User: The target is a UPF0033 domain-containing protein from Ostreibacterium oceani, or possibly one domain of it, and the binder is a nanobody.

Target: MPHAAETQTEPHCEPLCDGQATPFADETITEIVDARGLICPLPVLKTRLALSTMQSGQCVQVMATDATSQDDMPVFAELTGHTLRKKTTLHENGQAVFVYLFEAK

Starting nanobody: QVQLQESGGGLVQAGGSLRLSCAASGTTVSSNHWGWYRQAPGKQREWVAGILRGGIAEYADFVKGRFTISRDNAKNTVFLQMNSLKPEDTAVYYCNRITKGGVPSGDPWGKGTQVTVSS

Structure prediction before any mutation:
């Protein structure tokens, strides 16, 4: 008896299954900074550290769960001249994850 | 409602130091990002230094290594320590809180504090 084929290739694989979220698939990302679970000022500090080693135009993806990062990251970009190109919010196990794409100055 | 009072300016010789203070009321220093700005006669106001709510400081290139921004959350005050002053630093200095997009157009400015650096 033939098994009924599922039309879904990955019906319930959540981002947390592999711990990676890739919301900016059309971007070239040089580094991923995982700052989930860290509180102010650590998400911004890790972002600054990553950007300090990059060439102009390279991008870093930053993931954070601290809600203050939503105000901190745009201001950090403005003061340093780095570009906050994109941001989005994902959910992992009911917790908001703020994802930022920075381009090095 | 928000009031900003800058102080600590004065006349100083080149190479000297000054410490500016920004006393804030109607808002909490620890809950905001803060910046120092300056305006020389005939020029636009320009950003000098900023401190994020978490304590990370950033500086304009023309003051790096000479100026230090800090704050005292208990006194609700932001500071700018200015060392190795040059005549080019002569300006009225202002503080304000910073949001994304800069200082909101509706936010008040203080009267500022005059810094004059003689050669």
């Amino acid at each position: 008896m033939p098994h009924a084929a599922e039309t879904q290739t990955e019906p319930h694989c959540e981002p947390l299954c592999d711990g990676q979220a890739t919301p900016f698939a059309d971007e070239t990302i040089t580094e991923i900074v995982d700052a989930r679970g860290l509180i102010c000022p650590l998400p911004v500090l890790k972002t600054r550290l990553a950007l300090s080693t990059m060439q102009s135009g390279q991008c870093v993806q930053v993931m954070a769960t601290d809600a203050t990062s939503q105000d901190d990251m745009p201001v950090f970009a403005e003061l340093t001249g780095h570009t906050l190109r994109k941001k989005t919010t994902l959910h992992e196990n009911g917790q908001a994850v703020f994802v930022y794409l920075f381009e090095a100055k | 409602q928000v009031q900003l009072q800058e102080s600590g300016g004065g006349l100083v010789q080149a190479g000297g130091s000054l410490r500016l203070s920004c006393a804030a009321s109607g808002t909490t220093v620890s809950s905001n990002h803060w910046g120092w700005y300056r305006q020389a006669p005939g020029k636009q106001r320009e950003w000098v230094a900023g401190i994020l709510r978490g304590g990370i400081a950033e500086y304009a290139d023309f003051v790096k290594g000479r100026f230090t921004i800090s704050r005292d959350n208990a006194k609700n005050t932001v500071f700018l320590q200015m060392n190795s002053l040059k005549p080019e630093d002569t300006a009225v200095y202002y503080c304000n809180r910073i949001t994304k997009g800069g200082v909101p157009s509706g936010d008040p400015w203080g009267k500022g504090t005059q810094v004059t650096v003689s050669s």

How does this design sit?

Reply: It lies across a mostly helical surface. In CDR2, Leu52 packs against the target's Val75 and Phe76, and Ile56 against Pro41, Val44 and Leu45. The binder's Arg53 forms salt bridges with the target's Asp71 and Asp72, and its Glu58 forms one with Arg48. His33 of CDR1 meets the target's Asp72 and Val75, framework Trp47 rests on Leu79, and the CDR3 backbone hydrogen-bonds to Glu78. Numbering is sequential along each chain, not by an antibody scheme.

All structures and effects here come from computation, not experiment. Each mutant is made from the best design so far, and its replacements are kept only if it beats that design.

User: The binder's Arg53 pairs with the target's Asp71 and Asp72. What does arginine 53 to tyrosine do?

Reply: Predicted binding is far weaker, and no reliable pose emerges. Tyrosine can donate a hydrogen bond but has no positive charge, which these neighboring carboxylates probably need.

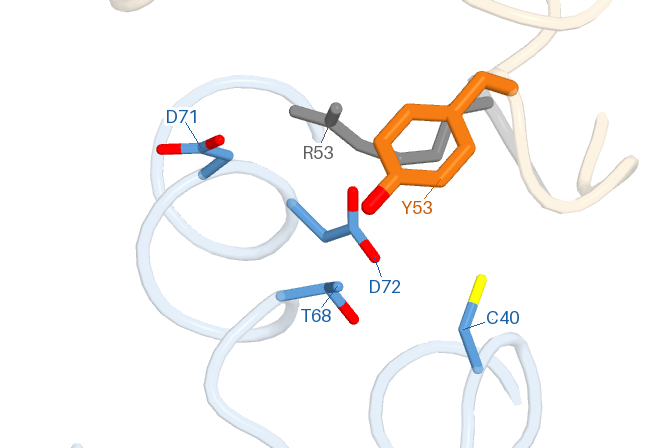
Arginine 53 to tyrosine, old side chain gray and new one orange, with the target's Cys40, Thr68, Asp71 and Asp72 in blue. Dashes in these pictures mark polar contacts in a single prediction; only those that persist from model to model count as bonds in the text.

User: And arginine 53 to asparagine, facing the same aspartates?

Reply: This is expected to hurt badly, again leaving the placement uncertain. A small amide and a large ring fare alike, which points to the lost charge, and perhaps arginine's reach.

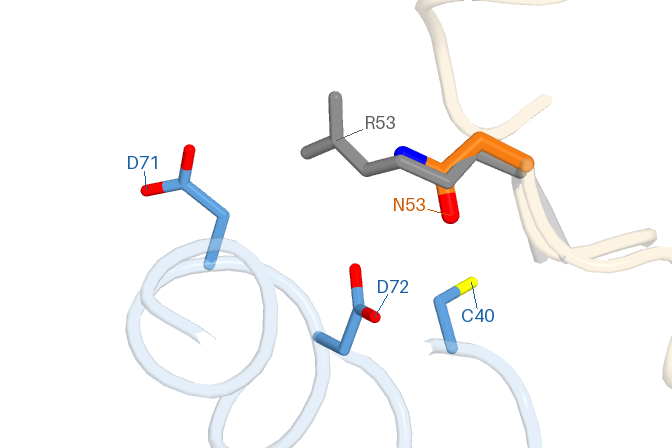
Arginine 53 to asparagine, overlaid on the earlier pose, near the target's Cys40, Asp71 and Asp72.

User: What about alanine 57 to proline with lysine 100 to arginine? Ala57 grazes the target's Arg48, while Lys100 in CDR3 packs against Pro74, near the like-charged Lys87.

Reply: The modelled interaction is essentially unchanged, so neither is kept. Pro57's backbone hydrogen-bonds to the target's Arg48, and Arg100 to the backbone of Gln70, while staying near Lys87. Extra hydrogen bonds need not bring a gain, perhaps because they only replace bonds to water.

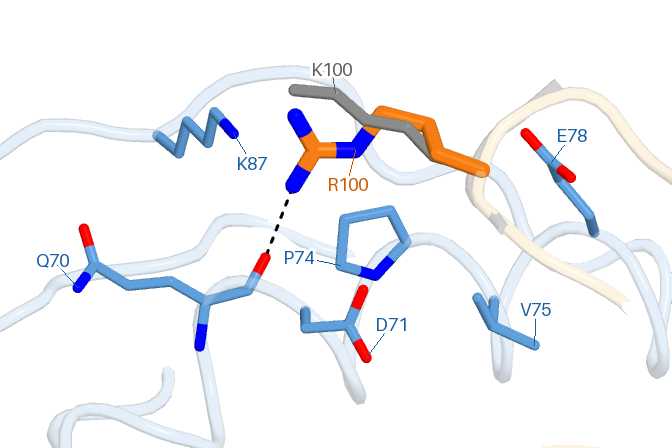
Lysine 100 to arginine, with the target's Gln70, Pro74 and Lys87.

User: Take glycine 54 to asparagine with glycine 101 to arginine. Gly54 brushes the target's Cys40 and Pro41, and Gly101's backbone hydrogen-bonds to Glu78.

Reply: The pair is computed to be very unfavorable, with no dependable pose. Glycine permits close approaches and unusual backbone angles, so either new side chain could disturb its loop.

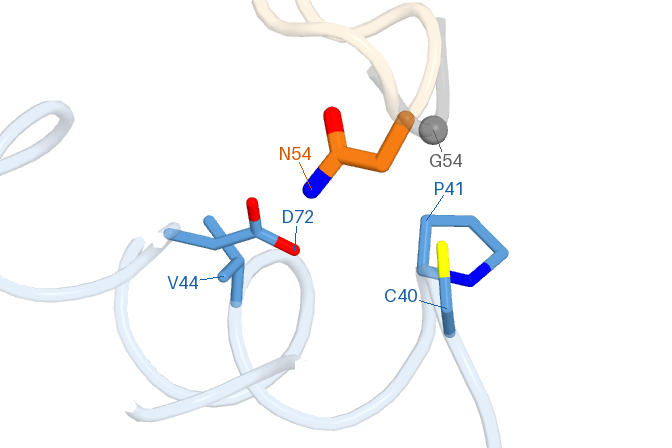
Glycine 54 to asparagine, beside the target's Cys40, Pro41, Val44 and Asp72.

User: Thr99 in CDR3 only skims the target's Val75 and Glu78. How does threonine 99 to glutamine fare?

Reply: It is expected to help, and this mutant becomes the best design so far. Gln99 touches the same residues just as lightly, so the contacts do not explain the gain.

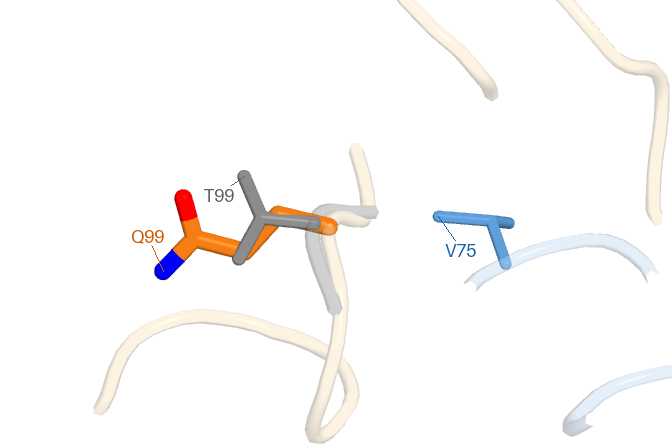
Threonine 99 to glutamine, near the target's Val75.

User: What of isoleucine 56 to histidine with valine 103 to lysine? Ile56 packs against the target's Pro41, Val44 and Leu45, and Val103 has no lasting contact.

Reply: The modelled interaction gets stronger, and both are carried forward. His56 keeps the target's Val44 and Leu45 and trades Pro41 for Arg48, while Lys103 stays clear. Nearby, the binder's Arg53 swaps its salt bridge to Asp72 for a backbone hydrogen bond, and Leu52 gains packing against that aspartate. A polar ring may suit the border between hydrophobic residues and an arginine, though lysine's charge could also help near an acidic surface. Neither replacement is tested alone.

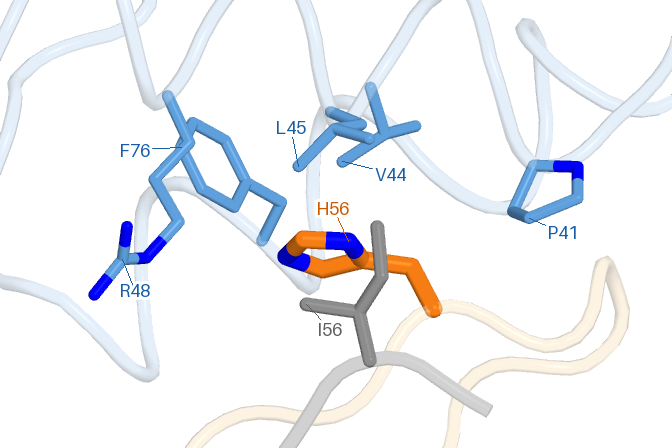
Isoleucine 56 to histidine, among the target's Pro41, Val44, Leu45 and Arg48.

User: Asp107 in CDR3 makes no regular contact with the target. What happens with aspartate 107 to glycine?

Reply: The mutant is inferior by the score and is dropped. Gly107 does not reach the target either, so any effect is presumably indirect, perhaps through the loop's shape.

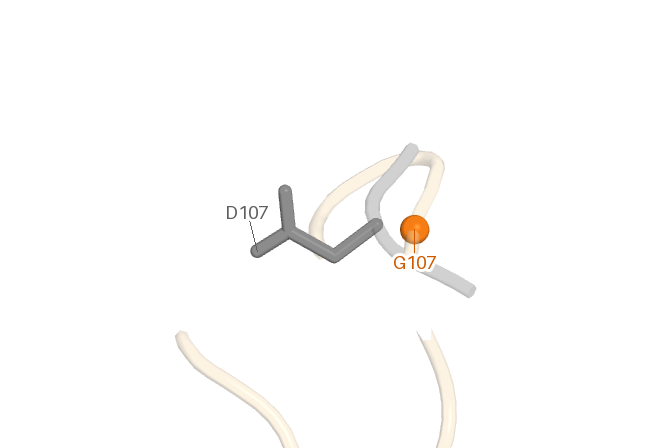
Aspartate 107 to glycine, with no target residue near enough to draw.

User: Lys100 now just brushes the target's Val75. What about lysine 100 to serine?

Reply: Predicted binding is much weaker. Ser100 and the binder's His33 each gain a hydrogen bond to the target's Asp71, but Arg53 loses its backbone bond to Asp72. Since the mutant with arginine at 100 holds level, a long, positive side chain may be useful near this acidic patch.

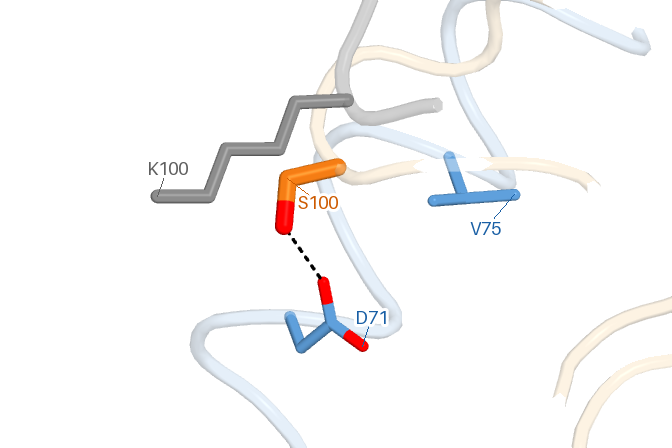
Lysine 100 to serine, near the target's Asp71 and Val75.

User: Consider leucine 52 to phenylalanine with glycine 102 to phenylalanine. Leu52 sits against the target's Asp72, Val75 and Phe76, and Gly102 grazes Glu78 and Leu79.

Reply: Together they are expected to hurt greatly, and the binder has no clear placement. A ring may not fit where leucine nestles against the helix, or where glycine passes close to it.

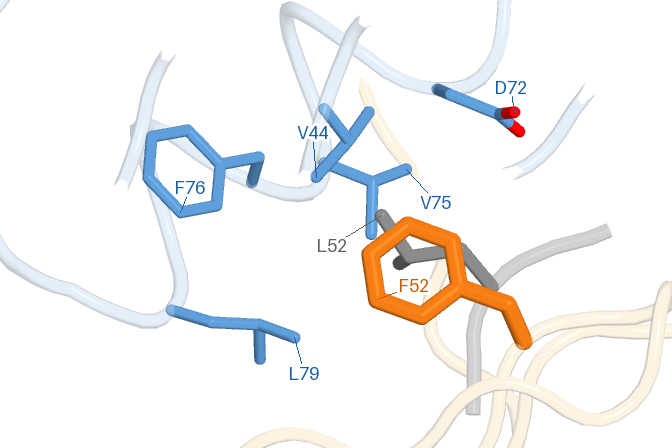
Leucine 52 to phenylalanine, among the target's Val44, Asp72, Val75, Phe76 and Leu79.

User: How about arginine 53 to glycine, glycine 54 to proline and glycine 102 to asparagine? Arg53 pairs with the target's Asp71, the backbone at 53 and 54 hydrogen-bonds to Asp72, and Gly102 skims Glu78 and Leu79.

Reply: The combination is computed to be highly unfavorable, without a trustworthy pose. The charge at 53 is gone, and proline has no backbone NH to offer an aspartate. Either could account for it, so little can be said about Asn102.

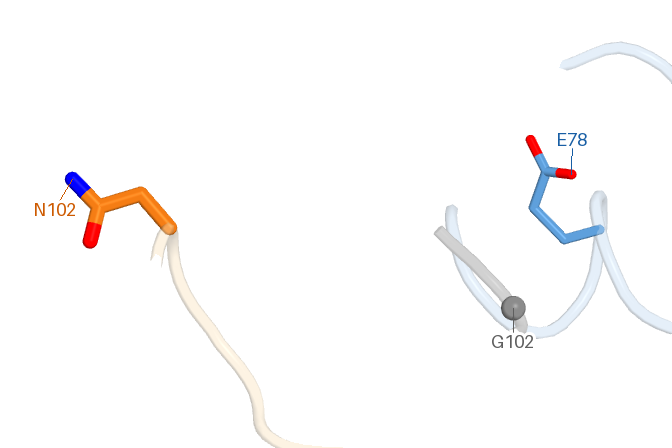
Glycine 102 to asparagine, overlaid on the earlier pose, near the target's Glu78.

User: And histidine 33 to tyrosine, leucine 52 to asparagine and histidine 56 to glycine? His33 hydrogen-bonds to the target's Asp71 backbone and packs against Asp71, Asp72 and Val75. Leu52 covers Asp72, Val75 and Phe76, and His56 covers Val44, Leu45 and Arg48.

Reply: This mutant is far inferior by the score, and its pose is unresolved. Asparagine puts a polar group on a hydrophobic patch, glycine removes a packing side chain, and tyrosine may crowd the helix. Their shares cannot be separated.

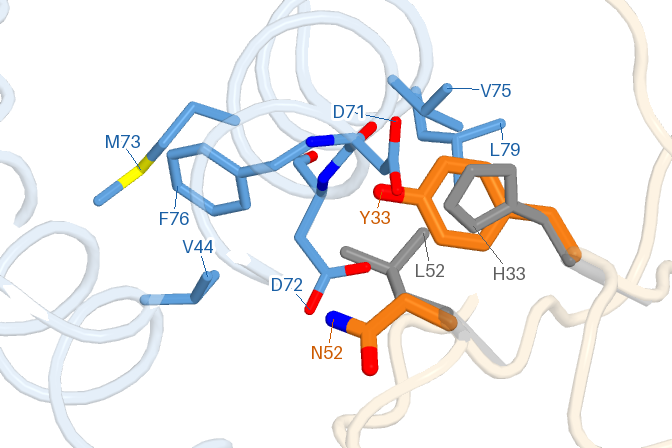
Histidine 33 to tyrosine and leucine 52 to asparagine, overlaid on the earlier pose, with the target's Asp71, Asp72, Val75 and Phe76.

User: What about arginine 53 to asparagine, glycine 54 to serine and glutamine 99 to leucine? The first two hold the target's Asp71 and Asp72, and Gln99 brushes Val75.

Reply: The modelled interaction gets much weaker. Ser54 hydrogen-bonds to the target's Asp72 and packs against Cys40 and Pro41, and Leu99 still only brushes Val75. Asn53 hardly reaches the aspartates. The missing salt bridge is the likeliest cause, since that replacement is also computed to be very unfavorable alone.

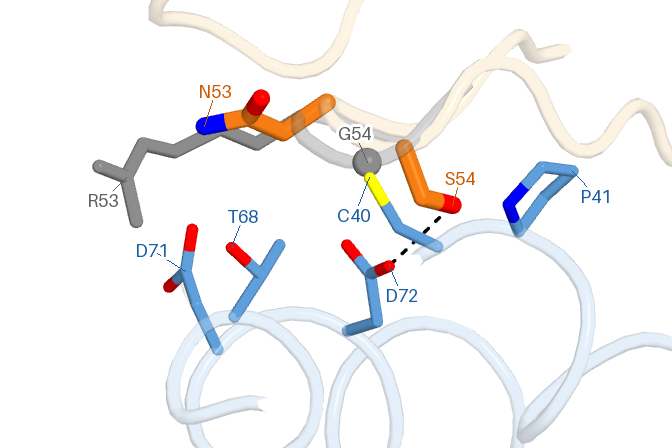
Glycine 54 to serine and arginine 53 to asparagine, with the target's Cys40, Pro41, Asp71 and Asp72.

User: Ile98 in CDR3 packs against the target's Leu79. What does isoleucine 98 to tyrosine do?

Reply: It is expected to hurt a great deal. Tyr98 reaches the target's Val75 as well as Leu79, but other contacts shift. The binder's Leu52 leaves Asp72 for Val44 and Leu79, and Arg53 loses its backbone bond to Asp72. The larger ring seems to push CDR2 out of position.

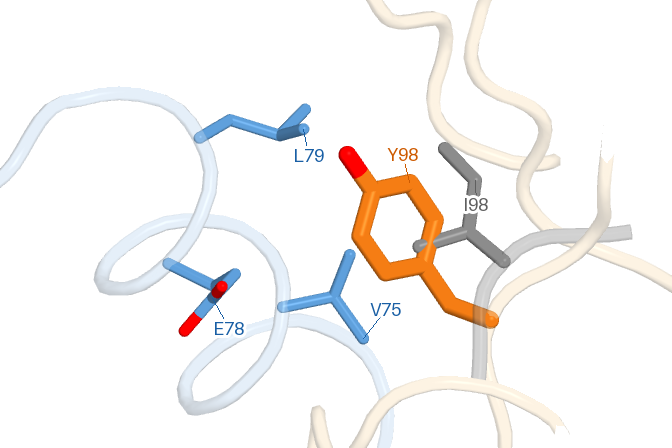
Isoleucine 98 to tyrosine, against the target's Val75, Glu78 and Leu79.

User: Take leucine 52 to tyrosine, glycine 101 to methionine and glycine 102 to valine. Leu52 rests on the target's Asp72, Val75 and Phe76, and the glycines lightly touch Glu78, with Gly102 also near Leu79.

Reply: Predicted binding is far weaker, and no convincing complex forms. Crowding at 52 would fit the result with phenylalanine, but both mutants also replace Gly102, so the cause stays open.

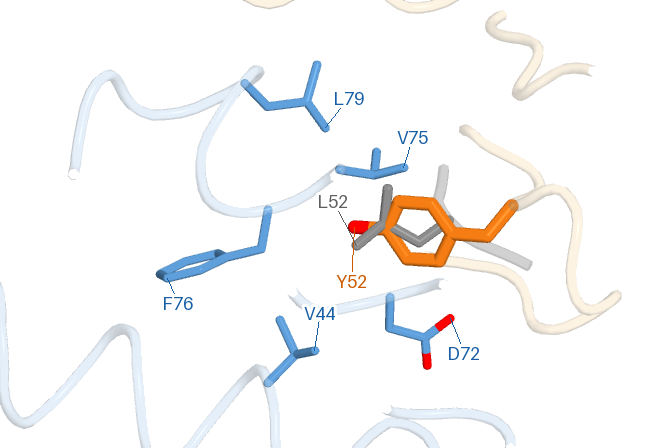
Leucine 52 to tyrosine, with the target's Asp72, Val75, Phe76 and Leu79.

User: What of leucine 52 to histidine with glutamate 58 to aspartate? Leu52 has those same contacts, and Glu58 forms a salt bridge with the target's Arg48 while packing against it, Phe76 and Thr80.

Reply: These are computed to be strongly unfavorable, with the pose in doubt. Histidine is probably a poor match for the hydrophobic patch, and aspartate keeps the charge but may be too short to reach the target's Arg48.

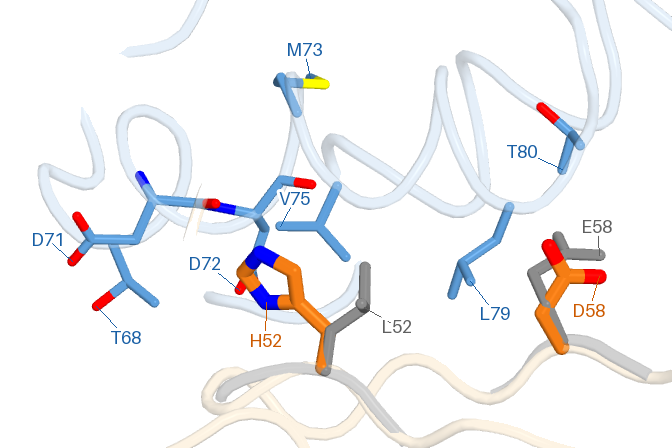
Glutamate 58 to aspartate and leucine 52 to histidine, overlaid on the earlier pose, with the target's Asp72, Val75, Leu79 and Thr80.

User: How about glutamine 99 to threonine, glycine 101 to asparagine and aspartate 107 to glycine? Gln99 grazes the target's Val75, Gly101 grazes Glu78, and Asp107 has no lasting contact.

Reply: Predicted binding is stronger, making this the best design so far. The contacts stay much the same and offer no explanation. Restoring Thr99 undoes an earlier gain, and Gly107 alone is computed to be unfavorable, so Asn101 may be responsible, or the three may reshape CDR3 together.

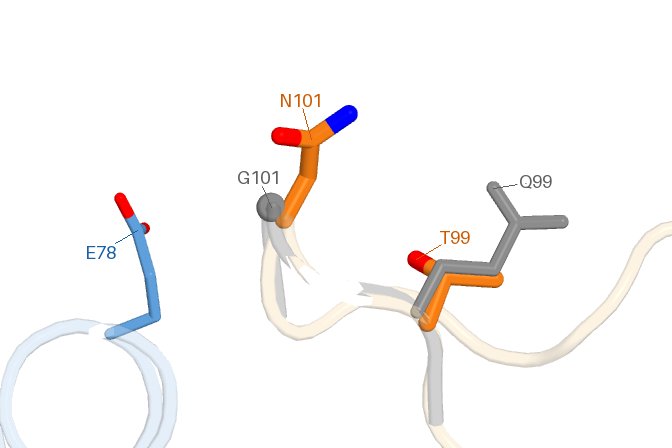
Glutamine 99 to threonine and glycine 101 to asparagine, near the target's Glu78.

User: And leucine 52 to phenylalanine with glycine 102 to arginine? Leu52 still lies on the target's Asp72, Val75 and Phe76, and Gly102 skims Glu78 and Leu79.

Reply: The modelled interaction gets far weaker, with no settled pose. Arginine might seem suited to the target's Glu78, but any benefit is probably outweighed by bulk at 52, 102 or both.

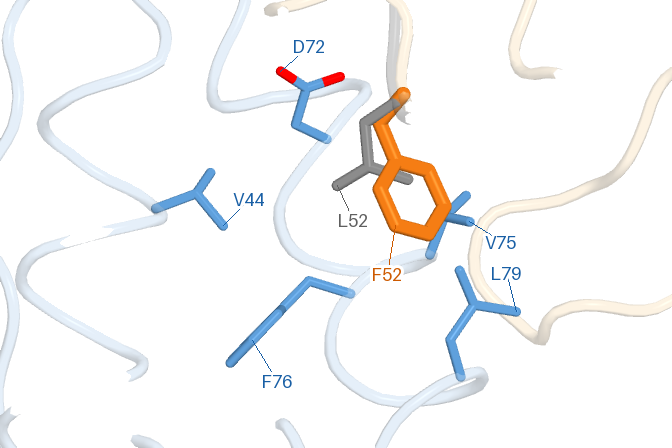
Leucine 52 to phenylalanine, overlaid on the earlier pose, with the target's Asp72, Val75 and Phe76.

User: What about isoleucine 98 to tryptophan with asparagine 101 to arginine? Ile98 packs against the target's Leu79, and Asn101 brushes Glu78.

Reply: This is expected to hurt severely, and the placement becomes unreliable. Tryptophan is larger even than tyrosine, so crowding at 98 is plausible. Arg101 may contribute too, as both mutants carrying it lose a clear pose.

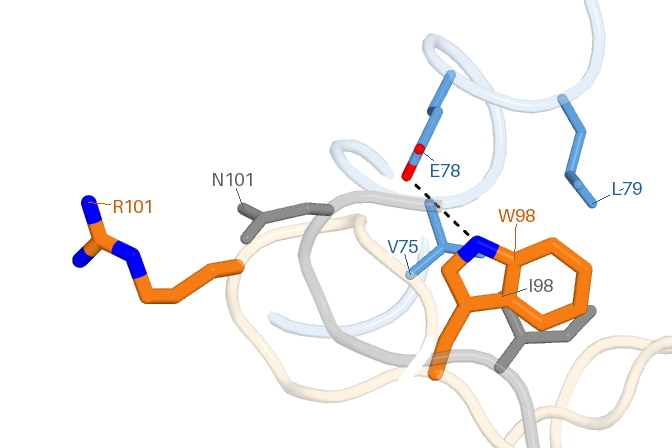
Isoleucine 98 to tryptophan and asparagine 101 to arginine, with the target's Val75, Glu78 and Leu79.

User: Which design is best overall, and what does this target want?

Reply: The best carries isoleucine 56 to histidine, glycine 101 to asparagine, valine 103 to lysine and aspartate 107 to glycine. Its predicted binding is far stronger than the starting design's, and its interface is modelled with confidence.

Final nanobody: QVQLQESGGGLVQAGGSLRLSCAASGTTVSSNHWGWYRQAPGKQREWVAGILRGGHAEYADFVKGRFTISRDNAKNTVFLQMNSLKPEDTAVYYCNRITKNGKPSGGPWGKGTQVTVSS

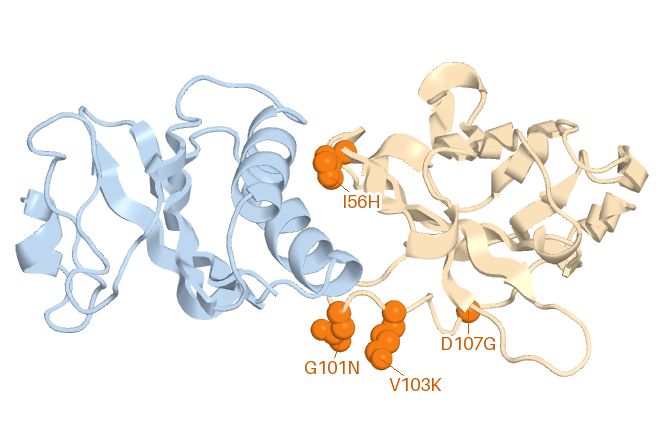
The whole final complex, target pale blue and binder pale orange, with side chains that differ from the start as orange spheres.

The predictions favor an interface carried mainly by CDR2. The clearest preference is for arginine at 53, facing the target's Asp71, with the backbone at 53 and 54 free to hydrogen-bond to Asp72. The target's Val75, Phe76 and Leu79 appear to suit medium aliphatic side chains, Leu52 and Ile98, supported by the binder's His33 and Trp47. Around the target's Arg48, the favored design has histidine at 56 for packing and glutamate at 58 for a salt bridge. In CDR3, a long positive residue seems preferred at 100, and other changes can help with little direct contact.

The predictions argue against neutral residues at 53, aromatic bulk at 98 and serine at 100. They also caution against replacing Leu52 or Gly102, though those are only tested alongside other replacements. Added contacts are not favored when they come at the cost of CDR2's hold on the target's aspartates.